# Binder variants against a RelE/ParE family toxin

The target is a type II toxin-antitoxin system RelE/ParE family toxin from Caulobacteraceae.

Target sequence: MKRRVVLARAVERDLVRLSDFLAGKSPQAARRSADAIKAAVRSLETFALRGRVTASDLRELNVDFGRDGYVIQYRVEPEIVLVLRISHALEDREP

Starting nanobody, the first parent, with residues numbered sequentially along the chain: QVQLQESGGGLVQAGGSLRLSCAASGGTSSIYTMGWFRQAPGKEREFVAASFRLLNITYYADSVRGRFTISRDNAKNTVYLEMNSLKPEDTAVYYCAASQEMTLSLTSVEDYAFWGQGTQVTVSS

This is the structural model for those sequences.
Amino acid sequence: MKRRVVLARAVERDLVRLSDFLAGKSPQAARRSADAIKAAVRSLETFALRGRVTASDLRELNVDFGRDGYVIQYRVEPEIVLVLRISHALEDREP
Amino acid sequence: QVQLQESGGGLVQAGGSLRLSCAASGGTSSIYTMGWFRQAPGKEREFVAASFRLLNITYYADSVRGRFTISRDNAKNTVYLEMNSLKPEDTAVYYCAASQEMTLSLTSVEDYAFWGQGTQVTVSS
Repeated sequence: MKRRVVLARAVERDLVRLSDFLAGKSPQAARRSADAIKAAVRSLETFALRGRVTASDLRELNVDFGRDGYVIQYRVEPEIVLVLRISHALEDREP
Repeated sequence: QVQLQESGGGLVQAGGSLRLSCAASGGTSSIYTMGWFRQAPGKEREFVAASFRLLNITYYADSVRGRFTISRDNAKNTVYLEMNSLKPEDTAVYYCAASQEMTLSLTSVEDYAFWGQGTQVTVSS
């Protein structure tokens, strides 16, 4: 089953912040990070349950740990996956 | 509502280059994605390329990757498609499309609510 992936309004600010962060990197590193985020978010269309459950209706998907790791927080609904936040892994500071 | 106007189509020899433009008006501050589709006679409209406003995220169909480049001028609310190394198989009506939805699902016709009238590209052998 395939769900449409929708980004919540708060994600716009998250993406602006990530864009500013990536502006300080090489163009190639920035492109790799954007491609990783794109691929991970799109994978939720088909594999909505791949992220770990963090609360009753919340999930997290970790993307490319290490220097460029990101966390996608989302909720699965009958017809959509709602992405609530996207953050750099260092911002979370959780193990 | 959002209105889209394509320009830049025409006739070009195989191996040549062409640049398409699409200008958006109305509701443009909420446009997150602009992209290009094409339709050859007797075929379904197919995805070509798209640009998502944030993170400089772009998408390309495999058939055009490496030959076409999408770019965006947010100040002018305009998207461009630089088409190089054109082949007769690229002959089609090219349509500009736009979405006001915050999504990275950008490669299907149903992902876009707004469409231009199309511009003809003809690549002669």

Every structure and every binding outcome described here is computed; none has been measured.

## 1. p.Leu54Ile

Problem: Leu54 sits in CDR2 of the binder, where its side chain rests against the target's Glu12 and Leu15. Is p.Leu54Ile tolerated without loss of affinity?

Solution: No, some affinity is predicted to be lost, and the parent stays as it is. Ile54 still touches Glu12 and Leu15 and adds the target's Leu7, but two hydrogen bonds disappear elsewhere: Thr58 to Lys38 and Ser105 to Glu45. Isoleucine is as greasy as leucine but branches closer to the backbone, so a difference in shape, rather than in polarity, may be what disturbs the fit.

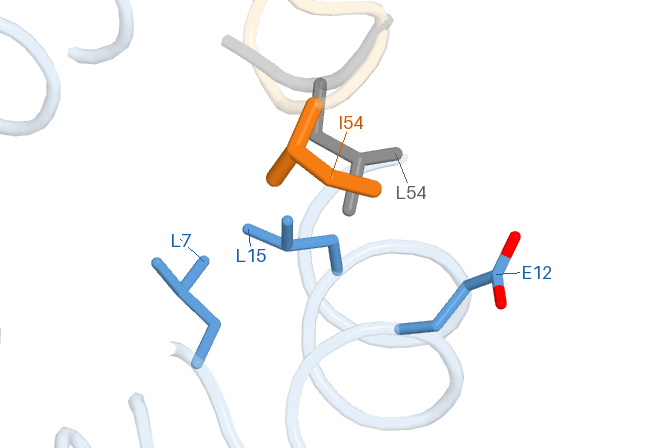
Close-up of p.Leu54Ile with the target's Leu7, Glu12 and Leu15, the old binder laid onto the new pose; the old side chain is grey, the new one orange and the target's residues blue. Here and below, any dashes link polar atoms that lie close in one sampled model; only those that persist from model to model count as bonds in the text.

## 2. p.Thr58Pro + p.Glu110Ser

Problem: Thr58, in CDR2, makes a hydrogen bond through its backbone to the target's Lys38. Glu110, in CDR3, has no steady contact with the target. Does p.Thr58Pro + p.Glu110Ser favour binding or disfavour it?

Solution: It disfavours binding by a wide margin, according to the prediction, so neither change is kept. The model cannot place this variant on the target with confidence, which leaves no new contacts to read. Proline stiffens the backbone, and that may upset a loop that had been using its backbone to reach Lys38. Because the two changes come together, the share of each is unknown.

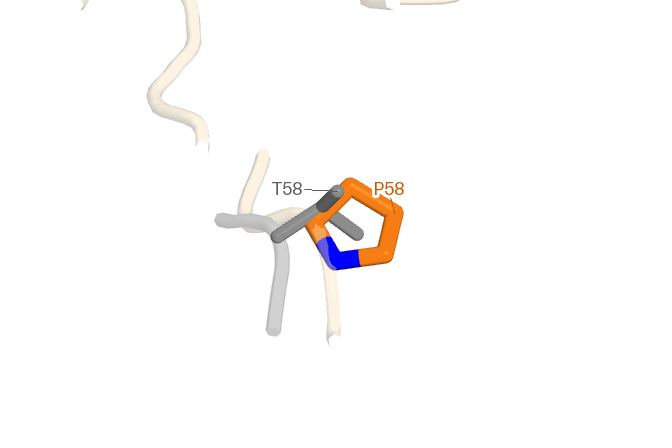
Close-up of p.Thr58Pro, the variant laid onto the earlier design's pose, with no target residue close enough to be drawn.

## 3. p.Met102Val

Problem: Met102 lies in CDR3. It pairs backbone to backbone with the target's Leu7, while its side chain covers Leu7, Val11 and Glu12. Does p.Met102Val strengthen how the binder holds onto the target?

Solution: No, binding is predicted to get much weaker, and the parent keeps Met102. No reliable pose comes out of the model, so the contacts cannot show what fails. Valine is shorter than methionine and branched next to the backbone. It probably covers less of the target's surface and bends less easily to match it.

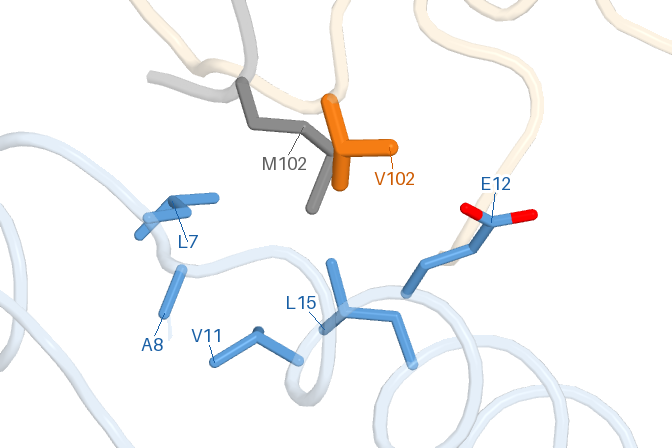
Close-up of p.Met102Val with the target's Leu7, Ala8, Val11, Glu12 and Leu15.

## 4. p.Asp111His

Problem: Asp111, towards the end of CDR3, forms a salt bridge with the target's Arg4. Is the p.Asp111His variant worth pursuing for binding?

Solution: No, it is predicted to bind worse, and Asp111 stays in the parent. His111 still lies against Arg4, but the salt bridge is gone. The likely reason is charge: aspartate offers arginine a negative partner, and histidine does not.

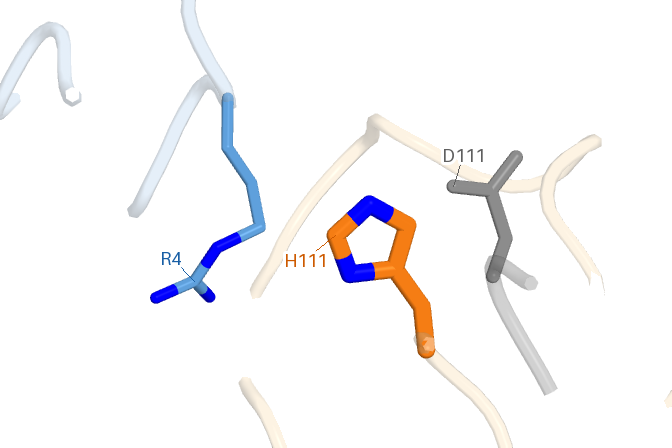
Close-up of p.Asp111His with the target's Arg4.

## 5. p.Leu104Trp

Problem: Leu104, in CDR3, makes greasy contact with the target's Val41. Is p.Leu104Trp tolerated without loss of affinity?

Solution: No, the prediction is a loss of affinity, and the parent is unchanged. Trp104 does touch more of the target, reaching Leu7 and Leu15 as well as Val41. Meanwhile Leu54 lets go of Glu12, and Tyr59 lets go of Lys38 and Arg42. Tryptophan is much bulkier than leucine, so it may gain its own contacts by crowding out those of its neighbours.

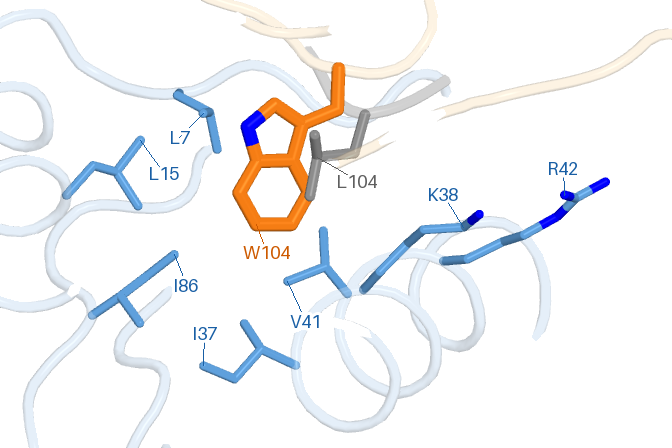
Close-up of p.Leu104Trp with the target's Leu7, Leu15, Ile37, Lys38, Val41, Arg42 and Ile86.

## 6. p.Tyr32Arg + p.Asp111Thr

Problem: Tyr32, in CDR1, both hydrogen-bonds to the target's Glu12 and lies against it. Asp111, in CDR3, holds Arg4 through a salt bridge. Does p.Tyr32Arg + p.Asp111Thr favour binding or disfavour it?

Solution: It disfavours binding, by the model's estimate, and neither change is carried forward. Arg32 forms a salt bridge with Glu12, but the binder's Arg53 loses the one it had with the same residue. Thr111 has only a marginal contact with Arg4, and Met102 no longer touches Val11. One charge pair seems to have been swapped for another at Glu12, while the uncharged threonine cannot replace the pair at Arg4. The two changes are not separated here.

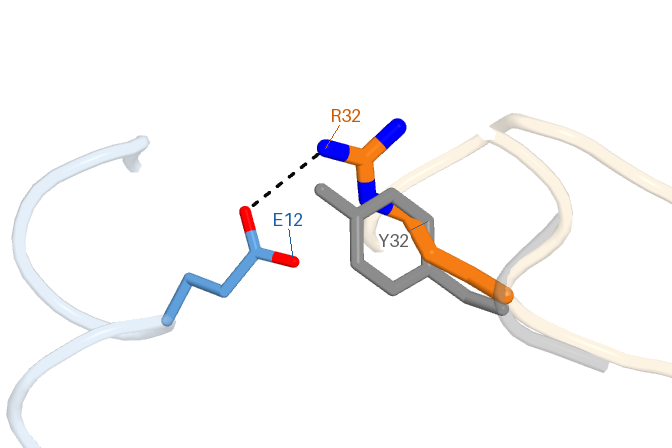
Close-up of p.Tyr32Arg with the target's Glu12.

## 7. p.Thr103Ile

Problem: Thr103, in the middle of CDR3, uses its side chain to hydrogen-bond to the backbone of the target's Val5. Does p.Thr103Ile strengthen how the binder holds onto the target?

Solution: Yes, it strengthens binding by a large margin in the prediction. This variant becomes the parent, so Ile103 is carried forward. The hydrogen bond to Val5 is gone, and Ile103 lies against Arg4 and Val6 instead. The whole pose shifts: Leu54 now reaches Leu7, Leu55 reaches Val41, and Asn56 makes a backbone hydrogen bond to Lys38, while Leu55 leaves Ser19 and Tyr59 leaves Lys38. A plausible reason is that a larger, greasy side chain suits this spot better than a small polar one.

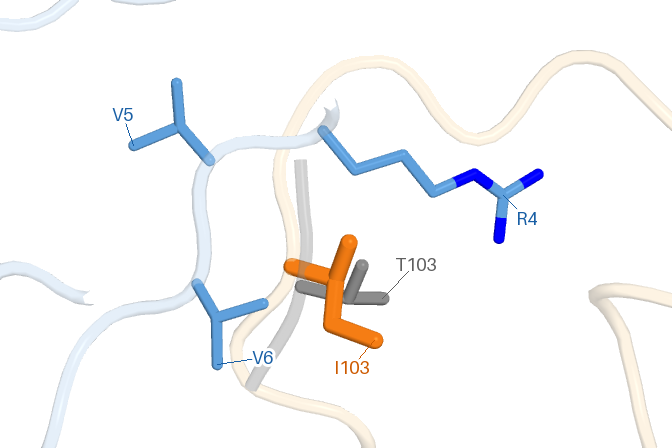
Close-up of p.Thr103Ile with the target's Arg4, Val5 and Val6, the old binder laid onto the new pose.

## 8. p.Ile57Leu + p.Ser105Gly

Problem: In the new parent, Ile57 of CDR2 lies over the target's Lys38 and Arg42, and Ser105 of CDR3 hydrogen-bonds to Glu45. Is the p.Ile57Leu + p.Ser105Gly variant worth pursuing for binding?

Solution: Not for binding, since its predicted affinity is about the same; the parent stands. Leu57 covers the same two target residues as Ile57 did. Gly105 has no side chain to offer Glu45 and is left with a marginal contact, and Leu54 loses touch with Leu7. Leucine and isoleucine are similar in size and greasiness, which fits the small effect, though a gain from one change could be hiding a loss from the other.

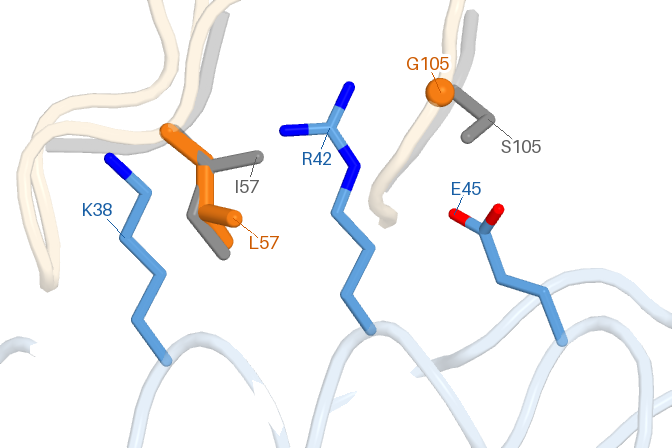
Close-up of p.Ile57Leu + p.Ser105Gly with the target's Lys38, Arg42 and Glu45.

## 9. p.Asn56Phe + p.Leu104Ile

Problem: Asn56, in CDR2, hydrogen-bonds to the target's Lys38 through its backbone. Leu104, in CDR3, now pairs backbone to backbone with Val5 and also packs against it. Is p.Asn56Phe + p.Leu104Ile tolerated without loss of affinity?

Solution: Yes, it is tolerated, with predicted affinity essentially unchanged, and the parent is kept. Phe56 preserves the hydrogen bond to Lys38, as a backbone contact can survive a change of side chain. Ile104 keeps its pairing with Val5 and adds contacts with Leu7 and Arg42, while Leu54 gives up Leu7. These small exchanges may simply balance out.

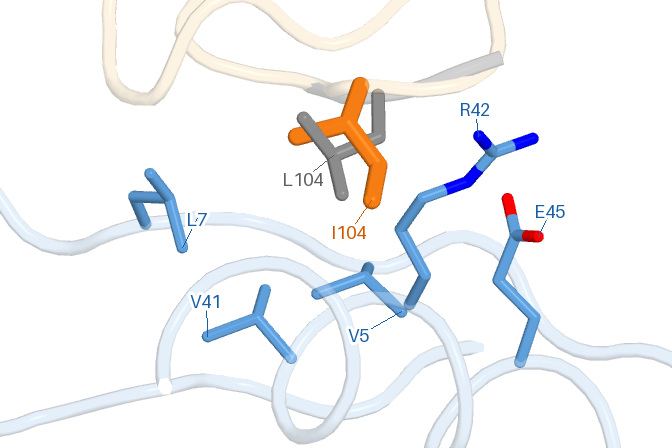
Close-up of p.Leu104Ile with the target's Val5, Leu7, Val41, Arg42 and Glu45.

## 10. p.Ile57Leu + p.Thr58Gln

Problem: Ile57 covers the target's Lys38 and Arg42, and its CDR2 neighbour Thr58 makes a backbone hydrogen bond to Arg42. Does p.Ile57Leu + p.Thr58Gln favour binding or disfavour it?

Solution: It favours binding, the model predicts, and the gain is a plain one. Leu57 and Gln58 both join Ile103 in the parent. Leu57 keeps the contacts with Lys38 and Arg42, Gln58 only grazes Arg42, and Leu104 picks up Leu7. The contacts do not clearly explain the improvement, since a hydrogen bond is lost along the way. The credit belongs to the pair, as Gln58 is not tried alone.

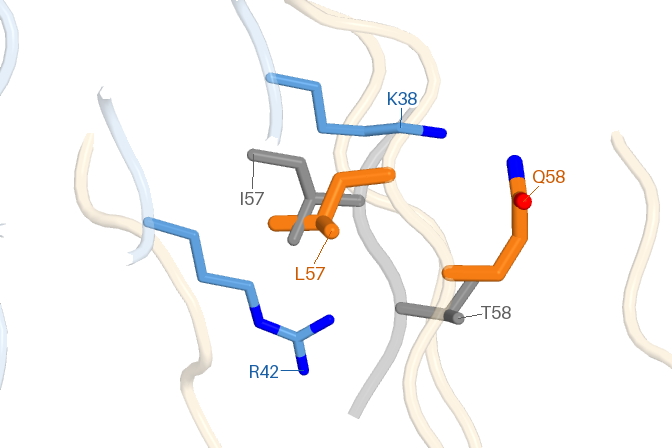
Close-up of p.Ile57Leu + p.Thr58Gln with the target's Lys38 and Arg42.

## 11. p.Arg53Asn + p.Leu57Arg

Problem: Arg53, in CDR2, forms a salt bridge with the target's Glu12, and Leu57 lies over Lys38 and Arg42. Does p.Arg53Asn + p.Leu57Arg strengthen how the binder holds onto the target?

Solution: No, binding is predicted to be far weaker, and the parent keeps Arg53 and Leu57. The binder settles in a different pose, with Arg57 in a salt bridge with Asp20 and against Val16, and Asn53 without a steady contact. Arginine at 57 would bring a positive charge towards Lys38 and Arg42, which are positive too, so repulsion may help drive the binder away. The loss of Arg53's charge could matter as well.

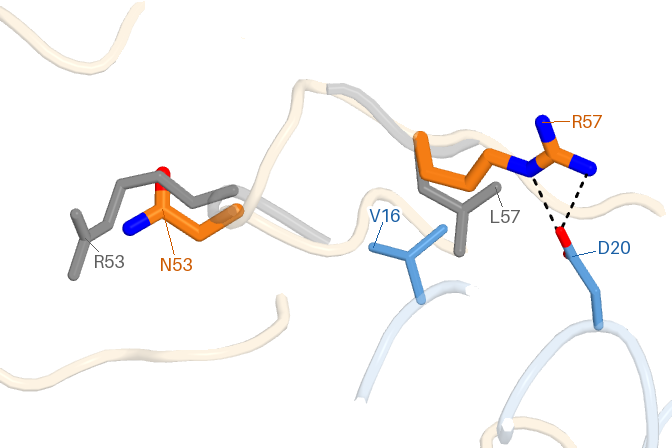
Close-up of p.Arg53Asn + p.Leu57Arg with the target's Val16 and Asp20, the old binder laid onto the new pose.

## 12. p.Met102Arg

Problem: In the current parent, Met102 still pairs backbone to backbone with the target's Leu7, and its side chain lies over Leu7 and Arg9. Is the p.Met102Arg variant worth pursuing for binding?

Solution: Not for binding; the prediction puts it level with the parent, which keeps Met102. Arg102 retains the backbone pairing, adds a side-chain hydrogen bond to the backbone of Leu7, and touches Ala8 too. It also brings a positive charge close to the positive Arg9. The new bond and the repulsion may roughly cancel.

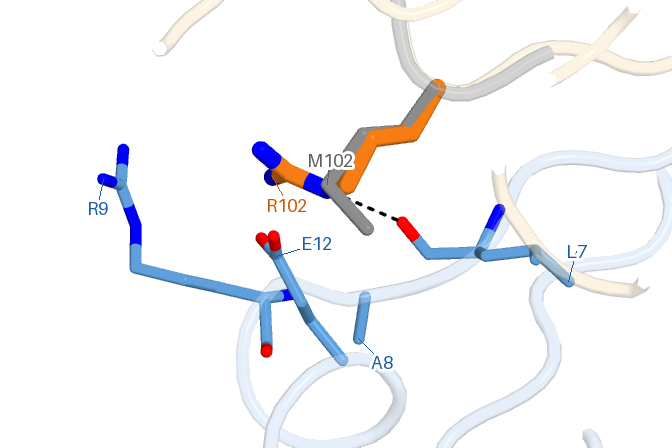
Close-up of p.Met102Arg with the target's Leu7, Ala8, Arg9 and Glu12.

## 13. p.Met102Arg + p.Ser105Gly

Problem: Met102 contacts Leu7 and Arg9 of the target, and Ser105 hydrogen-bonds to Glu45. Is p.Met102Arg + p.Ser105Gly tolerated without loss of affinity?

Solution: Yes, it is tolerated, and computed affinity stays about where it was; the parent does not change. Arg102 makes the same contacts as it does alone, and Gly105 makes no steady one. Tyr59 gains Arg42 while Leu57 loses it. As p.Met102Arg alone is also level, the hydrogen bond from Ser105 to Glu45 seems to contribute little here.

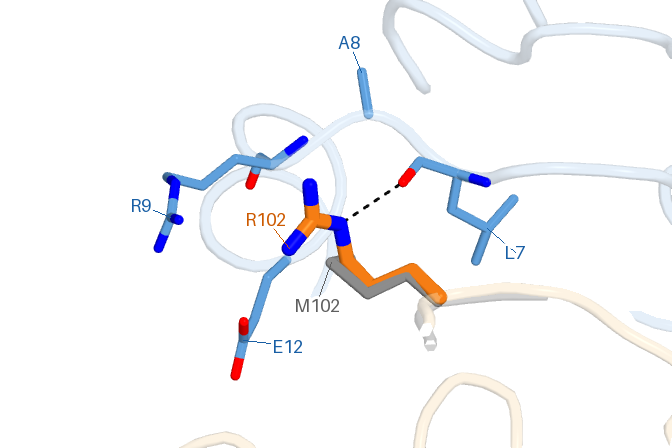
Close-up of p.Met102Arg from the paired variant, with the target's Leu7, Ala8, Arg9 and Glu12.

## 14. p.Met102Ile

Problem: Met102 again has its backbone pairing with the target's Leu7 and its side chain over Leu7 and Arg9. Does p.Met102Ile favour binding or disfavour it?

Solution: It disfavours binding strongly, as far as the model can tell, and Met102 remains. The variant has no trustworthy pose, so no replacement contacts can be described. Isoleucine is greasy like methionine but branched beside the backbone, as valine is, and that stiffer shape may be what this position resists.

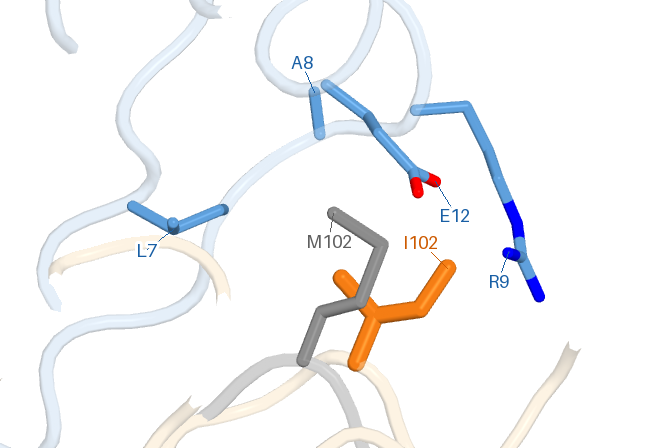
Close-up of p.Met102Ile with the target's Leu7, Ala8, Arg9 and Glu12, the variant laid onto the earlier design's pose.

## 15. p.Met102Trp

Problem: The same CDR3 residue, Met102, is exchanged for a large aromatic one, with the contacts to Leu7 and Arg9 at stake. Does p.Met102Trp strengthen how the binder holds onto the target?

Solution: No, the predicted binding is much weaker, and the parent holds. Once more the model finds no dependable pose. Tryptophan is wide and rigid where methionine is slim and flexible, so it may not fit in the space available.

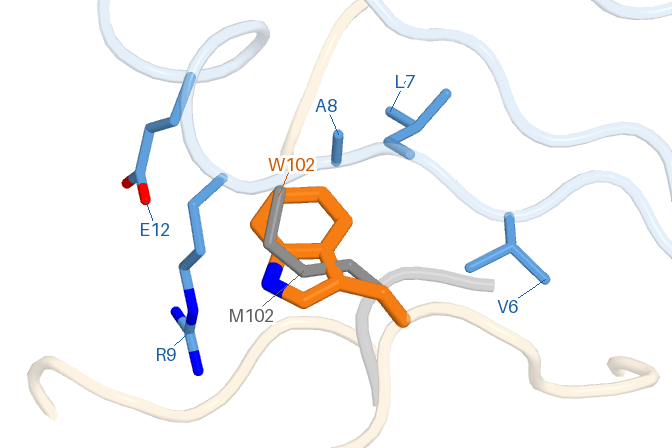
Close-up of p.Met102Trp with the target's Val6, Leu7, Ala8, Arg9 and Glu12, the variant laid onto the earlier design's pose.

## 16. p.Tyr59Phe + p.Leu104Tyr

Problem: Tyr59, in CDR2, only skims the target's Arg42. Leu104 pairs backbone to backbone with Val5 and packs on Val5 and Leu7. Is the p.Tyr59Phe + p.Leu104Tyr variant worth pursuing for binding?

Solution: No, it is predicted to bind far worse, and neither change is kept. Tyr104 keeps the pairing with Val5, touches Arg42 and Glu45, and hydrogen-bonds to Arg42, but it gives up Leu7. Phe59 has no steady contact. The added contacts do not explain so large a loss; the bulk of an aromatic ring at 104 is one possible cause, though the changes are not separated.

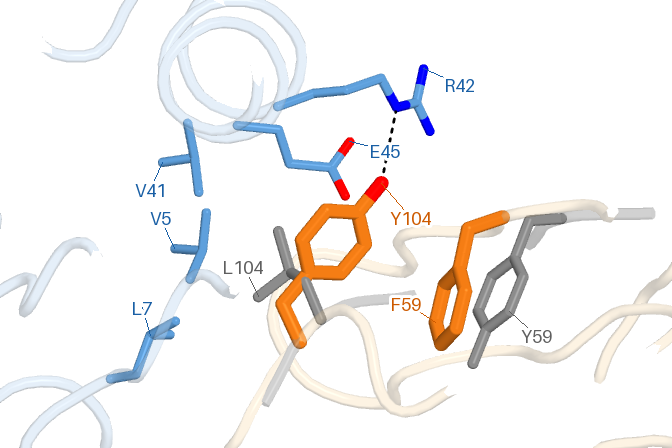
Close-up of p.Tyr59Phe + p.Leu104Tyr with the target's Val5, Leu7, Val41, Arg42 and Glu45.

## 17. p.Leu55Trp + p.Leu104Phe

Problem: Leu55, in CDR2, packs on the target's Leu15 and Val41, and Leu104 on Val5 and Leu7, with its backbone paired to Val5. Is p.Leu55Trp + p.Leu104Phe tolerated without loss of affinity?

Solution: No, a large loss of affinity is predicted, and the parent is retained. Trp55 spreads over Leu7, Leu15, Ala34, Ile37, Lys38 and Val41, and Phe104 lies on Val5, Val41 and Arg42. In exchange, the backbone pairing of residue 104 with Val5 goes, as do Leu54's contact with Leu7 and Asn56's hydrogen bond to Lys38. Two large rings may push the loops out of place, but which one matters more is unknown.

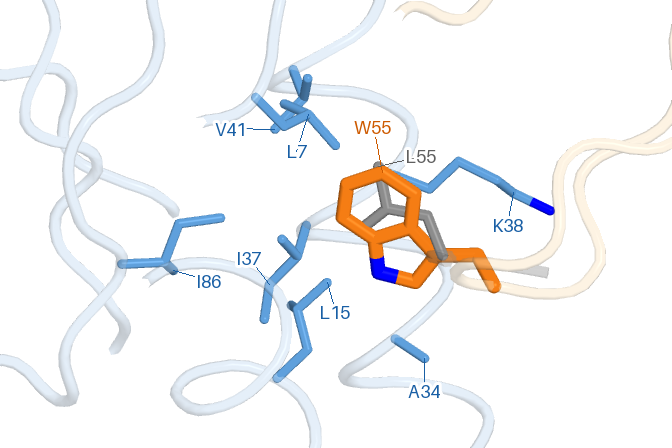
Close-up of p.Leu55Trp with the target's Leu7, Leu15, Ala34, Ile37, Lys38, Val41 and Ile86.

## The best design

The best design is the parent that stands after the last variant: the starting nanobody with p.Ile57Leu + p.Thr58Gln + p.Thr103Ile. It is predicted to bind far better than the start.

Final sequence: QVQLQESGGGLVQAGGSLRLSCAASGGTSSIYTMGWFRQAPGKEREFVAASFRLLNLQYYADSVRGRFTISRDNAKNTVYLEMNSLKPEDTAVYYCAASQEMILSLTSVEDYAFWGQGTQVTVSS

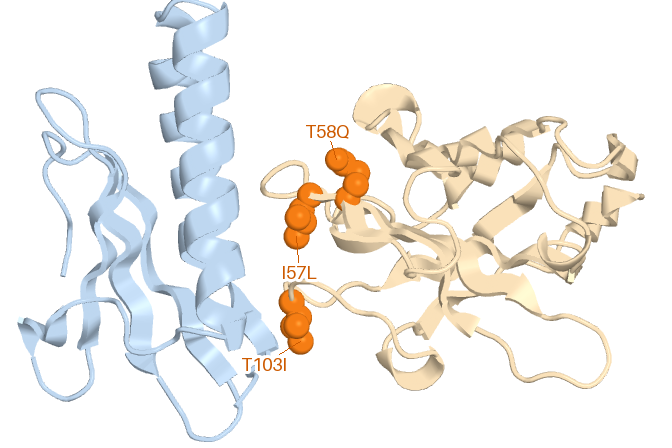
The whole final complex, with the target pale blue, the binder pale orange and the side chains that differ from the start as orange spheres.

## What this target wants from a binder

The predictions favour a CDR3 that pairs its backbone with the target's Val5 and Leu7 and fills the space around them with side chains of the right shape. Position 103 gives the clearest lesson, because a single change from threonine to the greasy isoleucine brings a large predicted gain. Position 102 favours a long, flexible side chain: methionine and arginine come out level, while valine, isoleucine and tryptophan all do far worse. At 104, leucine serves well and isoleucine looks acceptable; the three aromatic residues are best avoided, although two of them are tried only alongside other changes.

Charge matters at the edges. An aspartate at 111 suits the target's Arg4, and both replacements lacking its negative charge do worse, one of them in a pair. Tyr32 and Arg53 both engage Glu12 and are sensible to keep, though neither is tested alone.

In CDR2, the predictions favour leucine at 54 over isoleucine, and a greasy residue at 57, over Lys38 and Arg42. Leucine at 57 with glutamine at 58 is a helpful pair. Proline at 58, arginine at 57 and tryptophan at 55 all appear in variants that fare far worse, each with a partner change that may share the blame. Position 105 is more forgiving: glycine there costs little in two paired variants. More contacts do not by themselves mean better predicted binding, as the large aromatic side chains show.